Side-chain recognition between a minibinder and an LTXXQ motif family protein

The starting design is a helical minibinder of 86 residues, set against an arginine-rich surface of an LTXXQ motif family protein from Siphonobacter.

Target sequence: MQKFMGMLGVLMLSATLTFAQQGQNRTPEERAQRQTEQLTKQLSLSADQTTKVQAISLERAKKLDELRAGGERPDREKMQGLQTDFETKLKPILTADQWTQYEKVREEQRERMRNRGGNR

Starting design: LIEYVIRVLEEGPLSLREIIRALREVMAGFPSVEPGLLEALAAAEEGETEDDQIFFFQFGLDQYGDVSEEDAEAIYRQAAARLASQ

The predicted pose of the binder on its target:
Amino acid sequence: MQKFMGMLGVLMLSATLTFAQQGQNRTPEERAQRQTEQLTKQLSLSADQTTKVQAISLERAKKLDELRAGGERPDREKMQGLQTDFETKLKPILTADQWTQYEKVREEQRERMRNRGGNR
Amino acid sequence: LIEYVIRVLEEGPLSLREIIRALREVMAGFPSVEPGLLEALAAAEEGETEDDQIFFFQFGLDQYGDVSEEDAEAIYRQAAARLASQ
Repeated sequence: MQKFMGMLGVLMLSATLTFAQQGQNRTPEERAQRQTEQLTKQLSLSADQTTKVQAISLERAKKLDELRAGGERPDREKMQGLQTDFETKLKPILTADQWTQYEKVREEQRERMRNRGGNR
Repeated sequence: LIEYVIRVLEEGPLSLREIIRALREVMAGFPSVEPGLLEALAAAEEGETEDDQIFFFQFGLDQYGDVSEEDAEAIYRQAAARLASQ
């Protein structure tokens, strides 16, 4: 309890003194790199596949930044379009087994979100 | 981060919206959490349907869910504790 109160006060002061390091988004290049690293580990991507996934991840990250820079609130259709475009370009980069694993992981995440609070 | 966040979802008996709110409130106290994640979770919280909430949540974690393992664990513990006290 006291740590939260002290941390909140320090964060407020630190935000004025160390502004650039706290509460800032990473660049689209950095975000794309992290997303690519995650997919590479998850799907055991080759070096060639990793390079191609980096390119499409960067494209998606930049488009997302453009949407946010417009000052508009999130639009489900536009965000879905970003995801659909990404997946359309991702599928031919992956093997059939890798694509099946990608889809399985994403659906499992969604299913766990839907099934929370059940007897399971 | 995404694995720890999913564990929070499995712990709570509350709606997805309520769990997203708790996560967003806890994450706001962590400097390593990008503002984009907080914004994505807010959009998820405002989702009209559960499908919209799930979409924005998953998308936000994909885009902005890169935090240290230490912070991810702390976020999980604090969110689980907050939800358990409901």

Binder helix 4 supplies much of the interface. Its Ile54, Phe55, Phe56, Phe57 and Phe59 rest against a surface that includes target Met79 and Met113, while nearby acidic side chains pair with target arginines. Helix 1 lies along target Gln109, Arg112 and Met113, and helix 3 reaches target Asn25, Arg68 and Pro74.

All structures and binding outcomes here are computed predictions, not measurements. Each variant is compared with the template, the best design up to that point, and mutations are always in the binder.

1. Following mutation of glycine 36 to tyrosine, glutamate 50 to glycine and aspartate 62 to leucine, the design is predicted to bind far more weakly. In the template, the Gly36 backbone hydrogen-bonds to target Asn25, and the two acids pair with target Arg116 and Arg106. The variant cannot be placed reliably, so crowding and lost charge pairing are only possible causes.

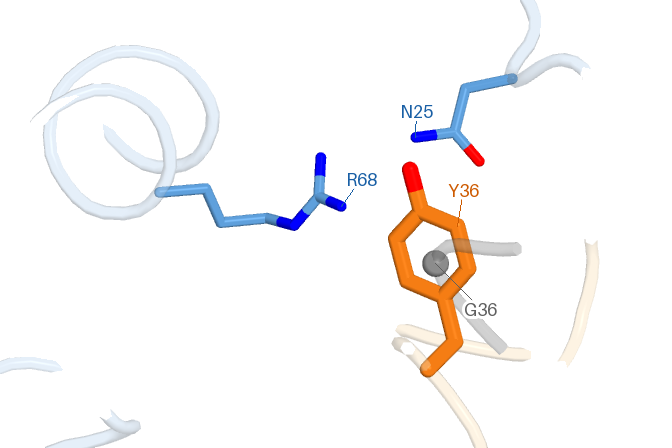
Glycine 36 to tyrosine, overlaid on the template's pose near target Asn25 and Arg68, with the old residue gray, the new orange and the target's blue. Here and below, any dashes link polar atoms that lie close in one sampled model; the text counts only contacts that most of the models share.

2. Changing glutamate 50 to arginine makes predicted binding weaker. This helix 4 residue trades its salt bridge to target Arg116 for packing against target Arg114 and a hydrogen bond to that residue's backbone. A positive charge probably sits poorly among these arginines.

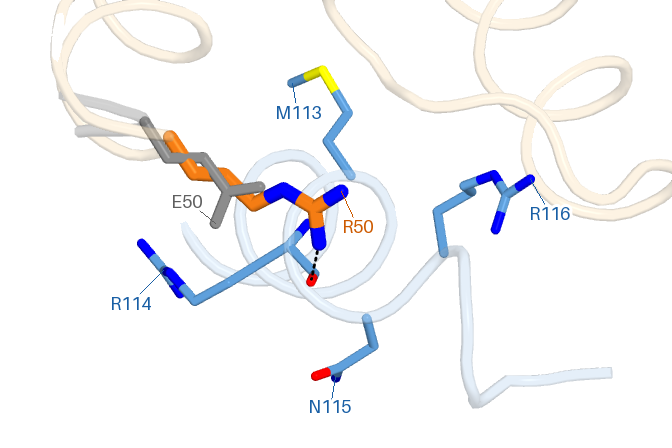
Glutamate 50 to arginine, beside target Met113 through Arg116.

3. Modeling glycine 29 to lysine suggests essentially unchanged binding. Neither residue makes a lasting contact from this helix 2 site. Elsewhere, target Arg34 loses its salt bridge with binder Asp66 but gains hydrogen bonds to the binder's backbone.

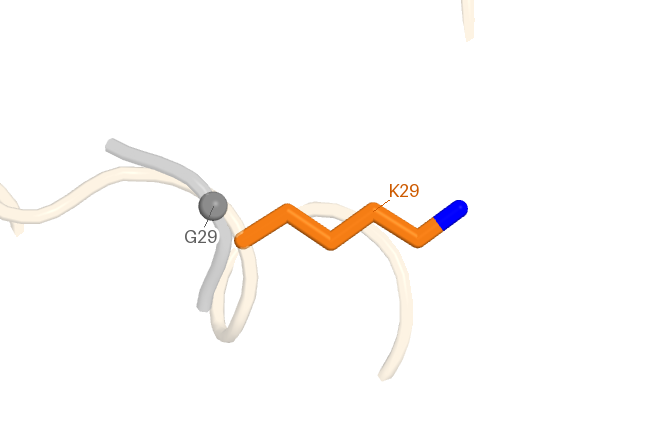
Glycine 29 to lysine, with no target residue near enough to show.

4. Mutating phenylalanine 55 to leucine and phenylalanine 57 to isoleucine is roughly neutral for predicted affinity. Position 55 leaves target Arg76, Met79 and Gln80 for target Arg110, while position 57 stays on target Met113. Aliphatic side chains appear able to stand in for both helix 4 rings.

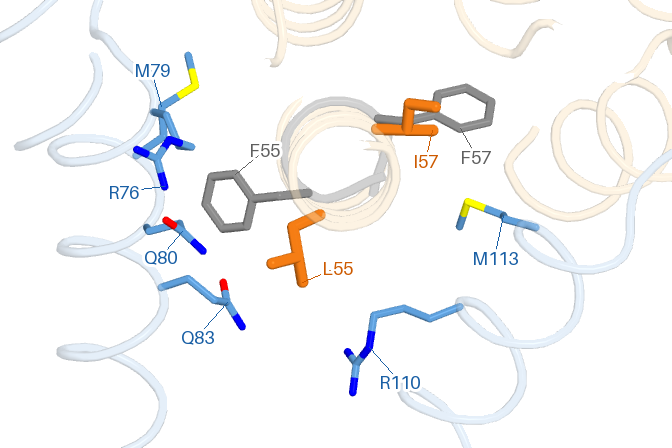
Phenylalanine 55 to leucine and phenylalanine 57 to isoleucine, with target Arg76, Met79, Arg110 and Met113.

5. With isoleucine 54 to leucine and phenylalanine 59 to tyrosine, the modeled interface is likely worse than the template's. Leu54 loses contact with target Arg110, and Tyr59 with target Leu82 and Gln83. Altered branching or an added hydroxyl may spoil a close fit along helix 4, but the two effects cannot be separated.

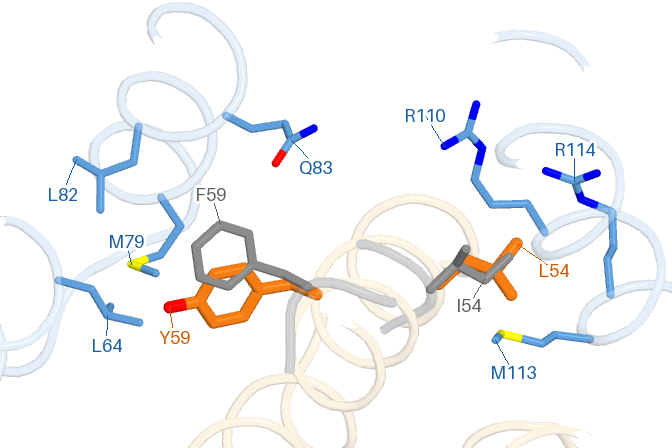
Isoleucine 54 to leucine and phenylalanine 59 to tyrosine, among target Leu64, Leu82, Gln83 and Arg110.

6. After mutation of glycine 12 to serine, the design is predicted to bind more strongly. Gly12, in a loop, only grazes target Arg116 and Gly117, whereas Ser12 forms a main-chain hydrogen bond with the Gly117 backbone. Binder Glu10 also settles against target Arg112. Serine is less flexible than glycine and may steady the loop in a suitable shape. This variant becomes the template.

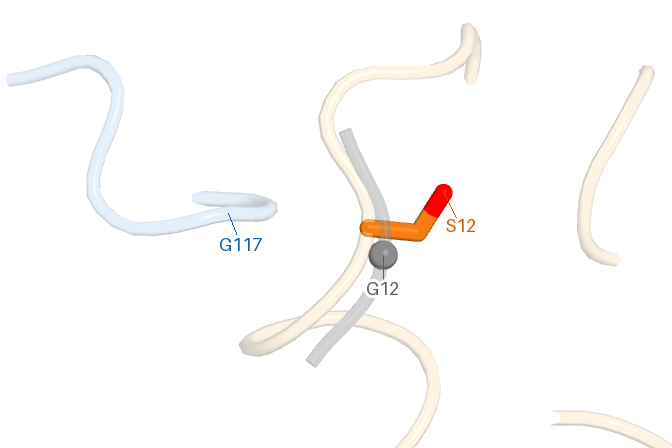
Glycine 12 to serine, next to target Gly117.

7. Changing glutamate 39 to aspartate and alanine 40 to phenylalanine makes computed binding stronger. On helix 3, Asp39 preserves the salt bridge to target Arg68, and Phe40 reaches target Arg68, Pro74 and Met79, where alanine has no stable contact. Binder Tyr64 gains a hydrogen bond to target Arg68, although binder Glu50 loses its salt bridge. The ring plausibly fills unused space, though it is not tested alone. Both mutations are carried forward.

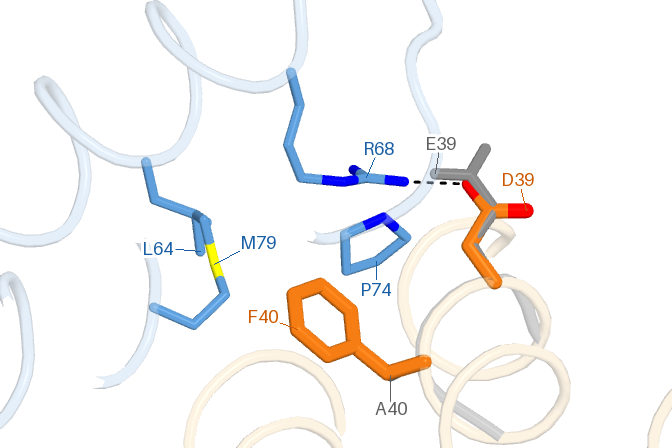
Glutamate 39 to aspartate and alanine 40 to phenylalanine, with target Leu64, Arg68, Pro74 and Met79.

8. Modeling glutamate 34 to tyrosine, aspartate 39 to serine and tyrosine 64 to tryptophan suggests much poorer binding. Target Arg68 loses its salt bridge from position 39, its hydrogen bond from position 64 and its contact with binder Phe40. In the binder's loop, Tyr34 lacks glutamate's hydrogen bond to the backbone of target Arg26. The new rings still touch the target but apparently cannot replace these polar links.

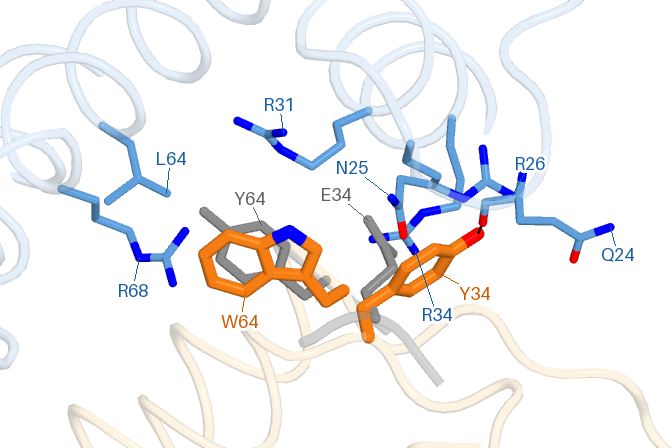
Glutamate 34 to tyrosine and tyrosine 64 to tryptophan, near target Asn25, Arg26, Arg31 and Arg68.

9. Mutating glutamate 10 to glycine and aspartate 66 to methionine leaves predicted affinity about the same. Gly10 gives up a helix 1 salt bridge to target Arg112. The loop residue Met66 still lies against target Arg26 and Arg34, without a charge pair. These bridges seem dispensable, or are offset by new contact between binder Leu16 and target Met113.

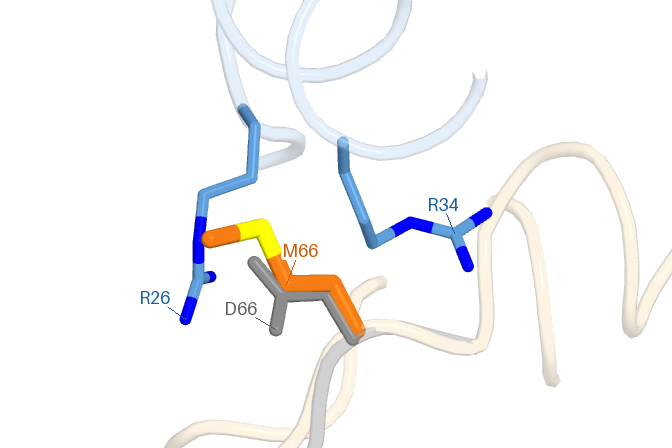
Aspartate 66 to methionine, beside target Arg26 and Arg34.

10. With valine 33 to threonine and glutamine 63 to tyrosine, the computed interface is likely poorer than the template's. Loop position 33 loses only a glancing contact. Tyr63 exchanges a hydrogen bond to target Gln35 for others to target Arg34 and Arg60, while binder Asp52, Phe59 and Tyr64 each lose some packing. The larger ring may unsettle helix 4.

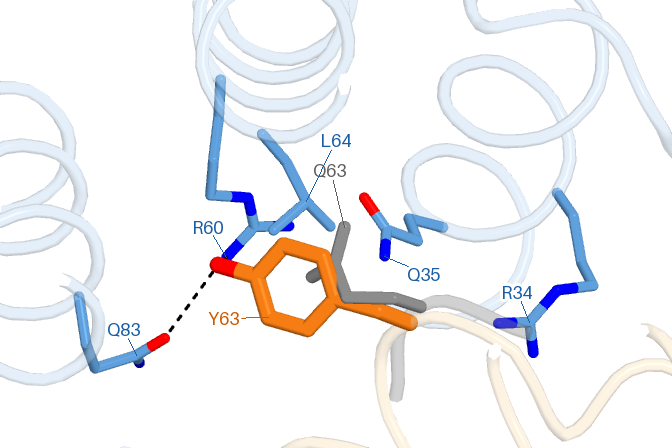
Glutamine 63 to tyrosine, among target Arg34, Gln35, Arg60 and Leu64.

11. Following mutation of glutamate 46 to aspartate and aspartate 51 to tryptophan, the design is expected to bind far more weakly. Asp46 retains the salt bridge to target Arg73, and position 51 has only marginal contact before and after. The binder shifts, however, and helix 1 loses contacts with target Gln109 and Arg112. Accommodating tryptophan on helix 4 may drive that movement.

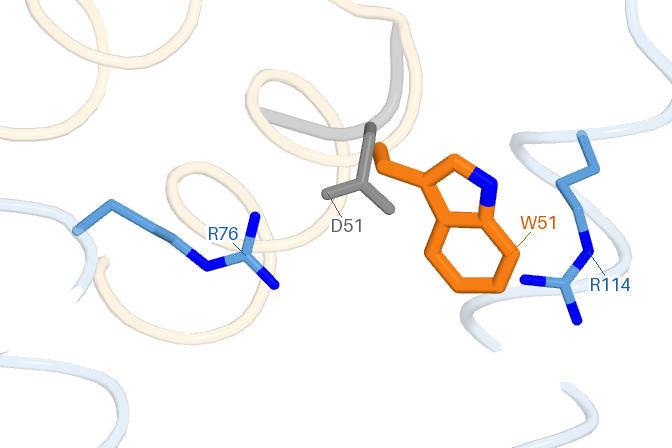
Aspartate 51 to tryptophan, with target Arg76 and Arg114.

12. Changing isoleucine 6 to glycine, phenylalanine 30 to asparagine and leucine 38 to serine makes little difference to predicted binding. Position 6 surrenders nearly all its packing against target Gln109, Arg112 and Met113, and the other two lose touch with target Gln22. New contacts, including a salt bridge from binder Glu34 to target Arg26, may compensate.

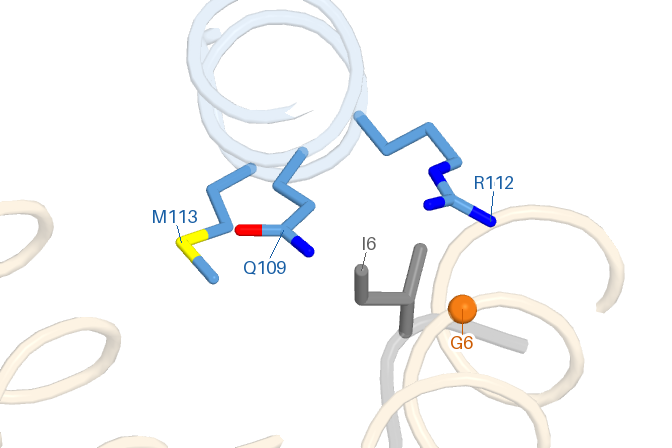
Isoleucine 6 to glycine, near target Gln109, Arg112 and Met113.

13. Modeling isoleucine 2 to methionine suggests about the same binding. Either side chain rests against target Gln109 from the start of helix 1, so the exact hydrophobic shape seems to matter little here.

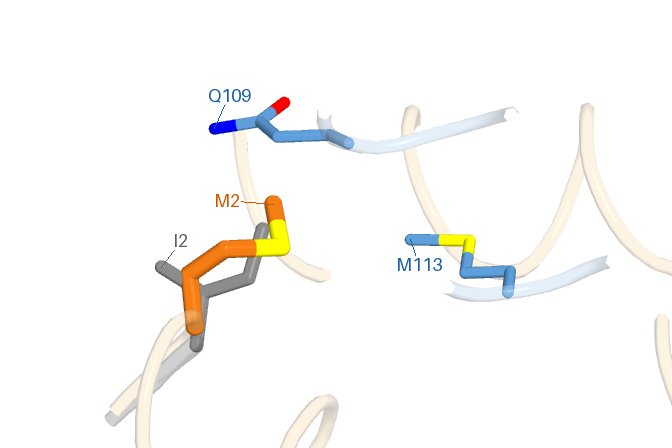
Isoleucine 2 to methionine, with target Gln109 and Met113.

14. Mutating leucine 9 to isoleucine, aspartate 39 to glutamate and phenylalanine 57 to leucine enhances predicted affinity. All three keep their target partners: Met113 and Arg116 for position 9, Arg68 for position 39, and Met113 for position 57. Elsewhere, binder Ile2 moves onto target Met113, and binder Ser12 and Glu50 regain their bonds to target Gly117 and Arg116. A better fit around target Met113 is plausible, but the contacts single out no mutation. All three enter the template.

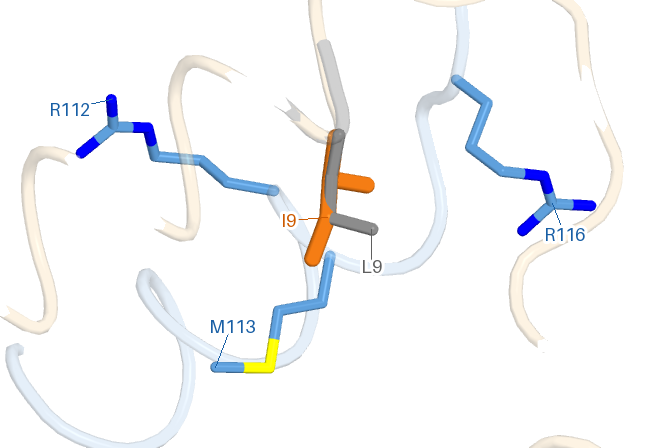
Leucine 9 to isoleucine, beside target Arg112, Met113 and Arg116.

15. With phenylalanine 56 to tyrosine, the modeled interface is likely on a par with the template's. Tyr56 adds hydrogen bonds to the backbone of target Pro74 and Arg76 but loses contact with target Asp75. The new bonds may only repay the cost of removing water from the hydroxyl.

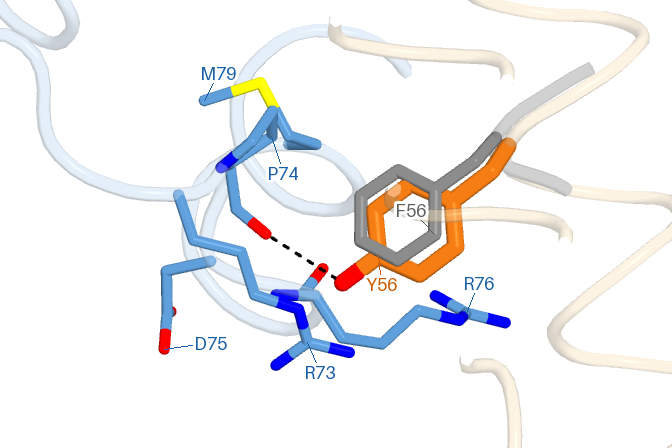
Phenylalanine 56 to tyrosine, near target Pro74, Asp75 and Arg76.

16. After mutation of isoleucine 54 to tyrosine, the design is predicted to bind more weakly. Like leucine before it, tyrosine keeps target Met113 and Arg114 but misses target Arg110. Binder Ile2 and Ile6 also part from target Met113, and binder Ser12 loses its backbone bond. Isoleucine's particular branched shape appears to suit this site.

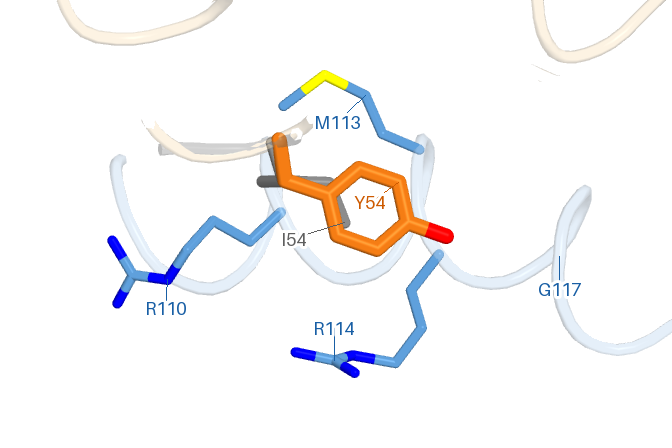
Isoleucine 54 to tyrosine, among target Arg110, Met113 and Arg114.

17. Changing isoleucine 6 to asparagine, glutamate 10 to arginine and phenylalanine 56 to isoleucine makes computed binding weaker. Asn6 hydrogen-bonds to target Gln109 but leaves target Met113, Arg10 forfeits the links to target Arg112 and Gly117, and Ile56 misses target Pro74. Binder Gln58 also releases target Arg106. Since earlier variants tolerate glycine at positions 6 and 10, charge repulsion or the missing ring may matter more than the lost helix 1 contacts.

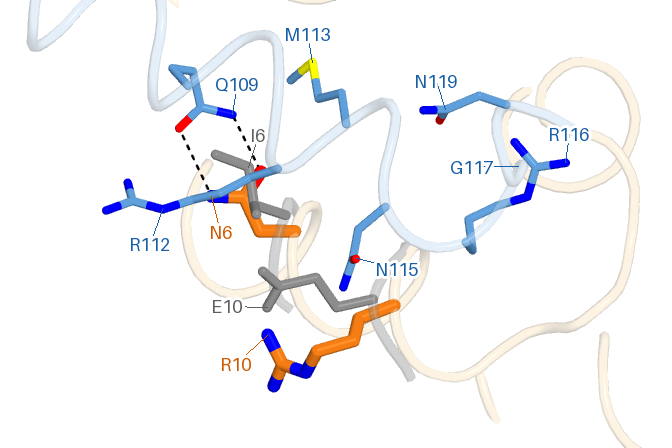
Isoleucine 6 to asparagine and glutamate 10 to arginine, with target Gln109, Arg112, Met113 and Arg116.

18. Modeling proline 31 to methionine and leucine 57 to tryptophan suggests far poorer binding. Met31 keeps the backbone bond to target Gly23 and adds contact with target Gln21 and Gln22, while Trp57 stays on target Met113. Binder Ile2 and Ile19 lose contact with target Met113 and Arg116, respectively. These modest changes hardly explain so large a decline, though a looser loop or crowding by tryptophan could contribute.

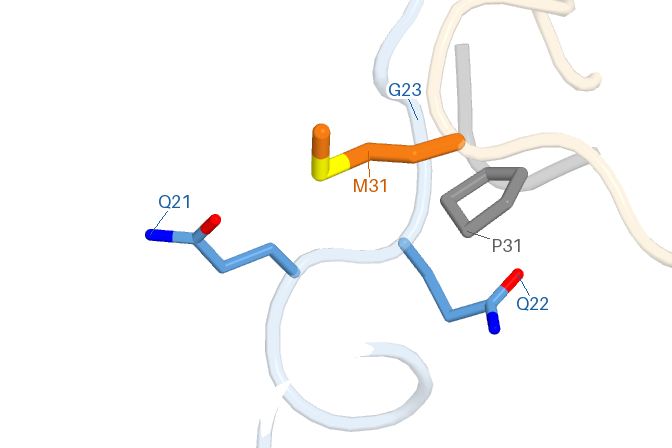
Proline 31 to methionine, beside target Gln21, Gln22 and Gly23.

Variant 14 is the best design overall and is predicted to bind far better than the start. It carries leucine 9 to isoleucine, glycine 12 to serine, alanine 40 to phenylalanine and phenylalanine 57 to leucine, with position 39 back at its original glutamate.

Final design: LIEYVIRVIEESPLSLREIIRALREVMAGFPSVEPGLLEFLAAAEEGETEDDQIFFLQFGLDQYGDVSEEDAEAIYRQAAARLASQ

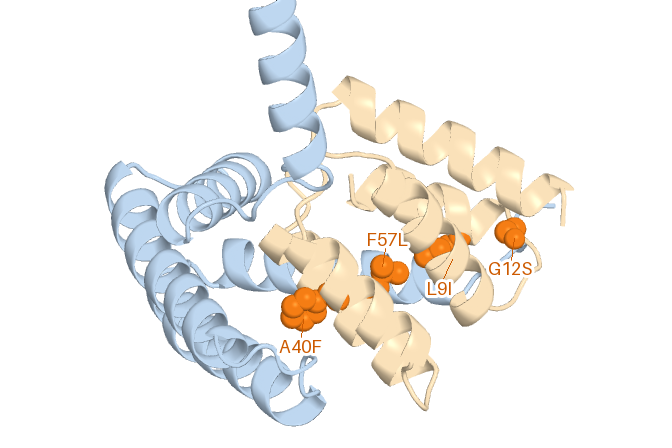
The whole final complex, with the target pale blue, the binder pale orange and side chains that differ from the start as orange spheres.

Against this target, the predictions favor closely fitted hydrophobic side chains bordered by acidic and hydrogen-bonding ones. At the center, they favor isoleucine at binder position 54, against target Arg110, Met113 and Arg114, and phenylalanines at positions 40 and 59, against target Leu64 and Met79. Target Met113 is well served by medium-sized hydrophobic residues at binder positions 9 and 57. Serine is preferred to glycine at position 12, where the two backbones meet.

Around this center, the favored designs give target Arg68 an acid of either length at position 39 and a tyrosine at position 64. They also keep binder Glu34, Glu50, Asp51 and Asp62 near target arginines, and binder Gln58 and Gln63 as hydrogen-bond partners. Positions 2, 6, 29 and 66 appear more forgiving.

The predictions argue against arginine at position 50 and tyrosine at position 54. Less certainly, because these mutations come in groups, they also discourage arginine at position 10 and large aromatic rings at positions 36, 51 and 63, as well as tryptophan at positions 57 and 64.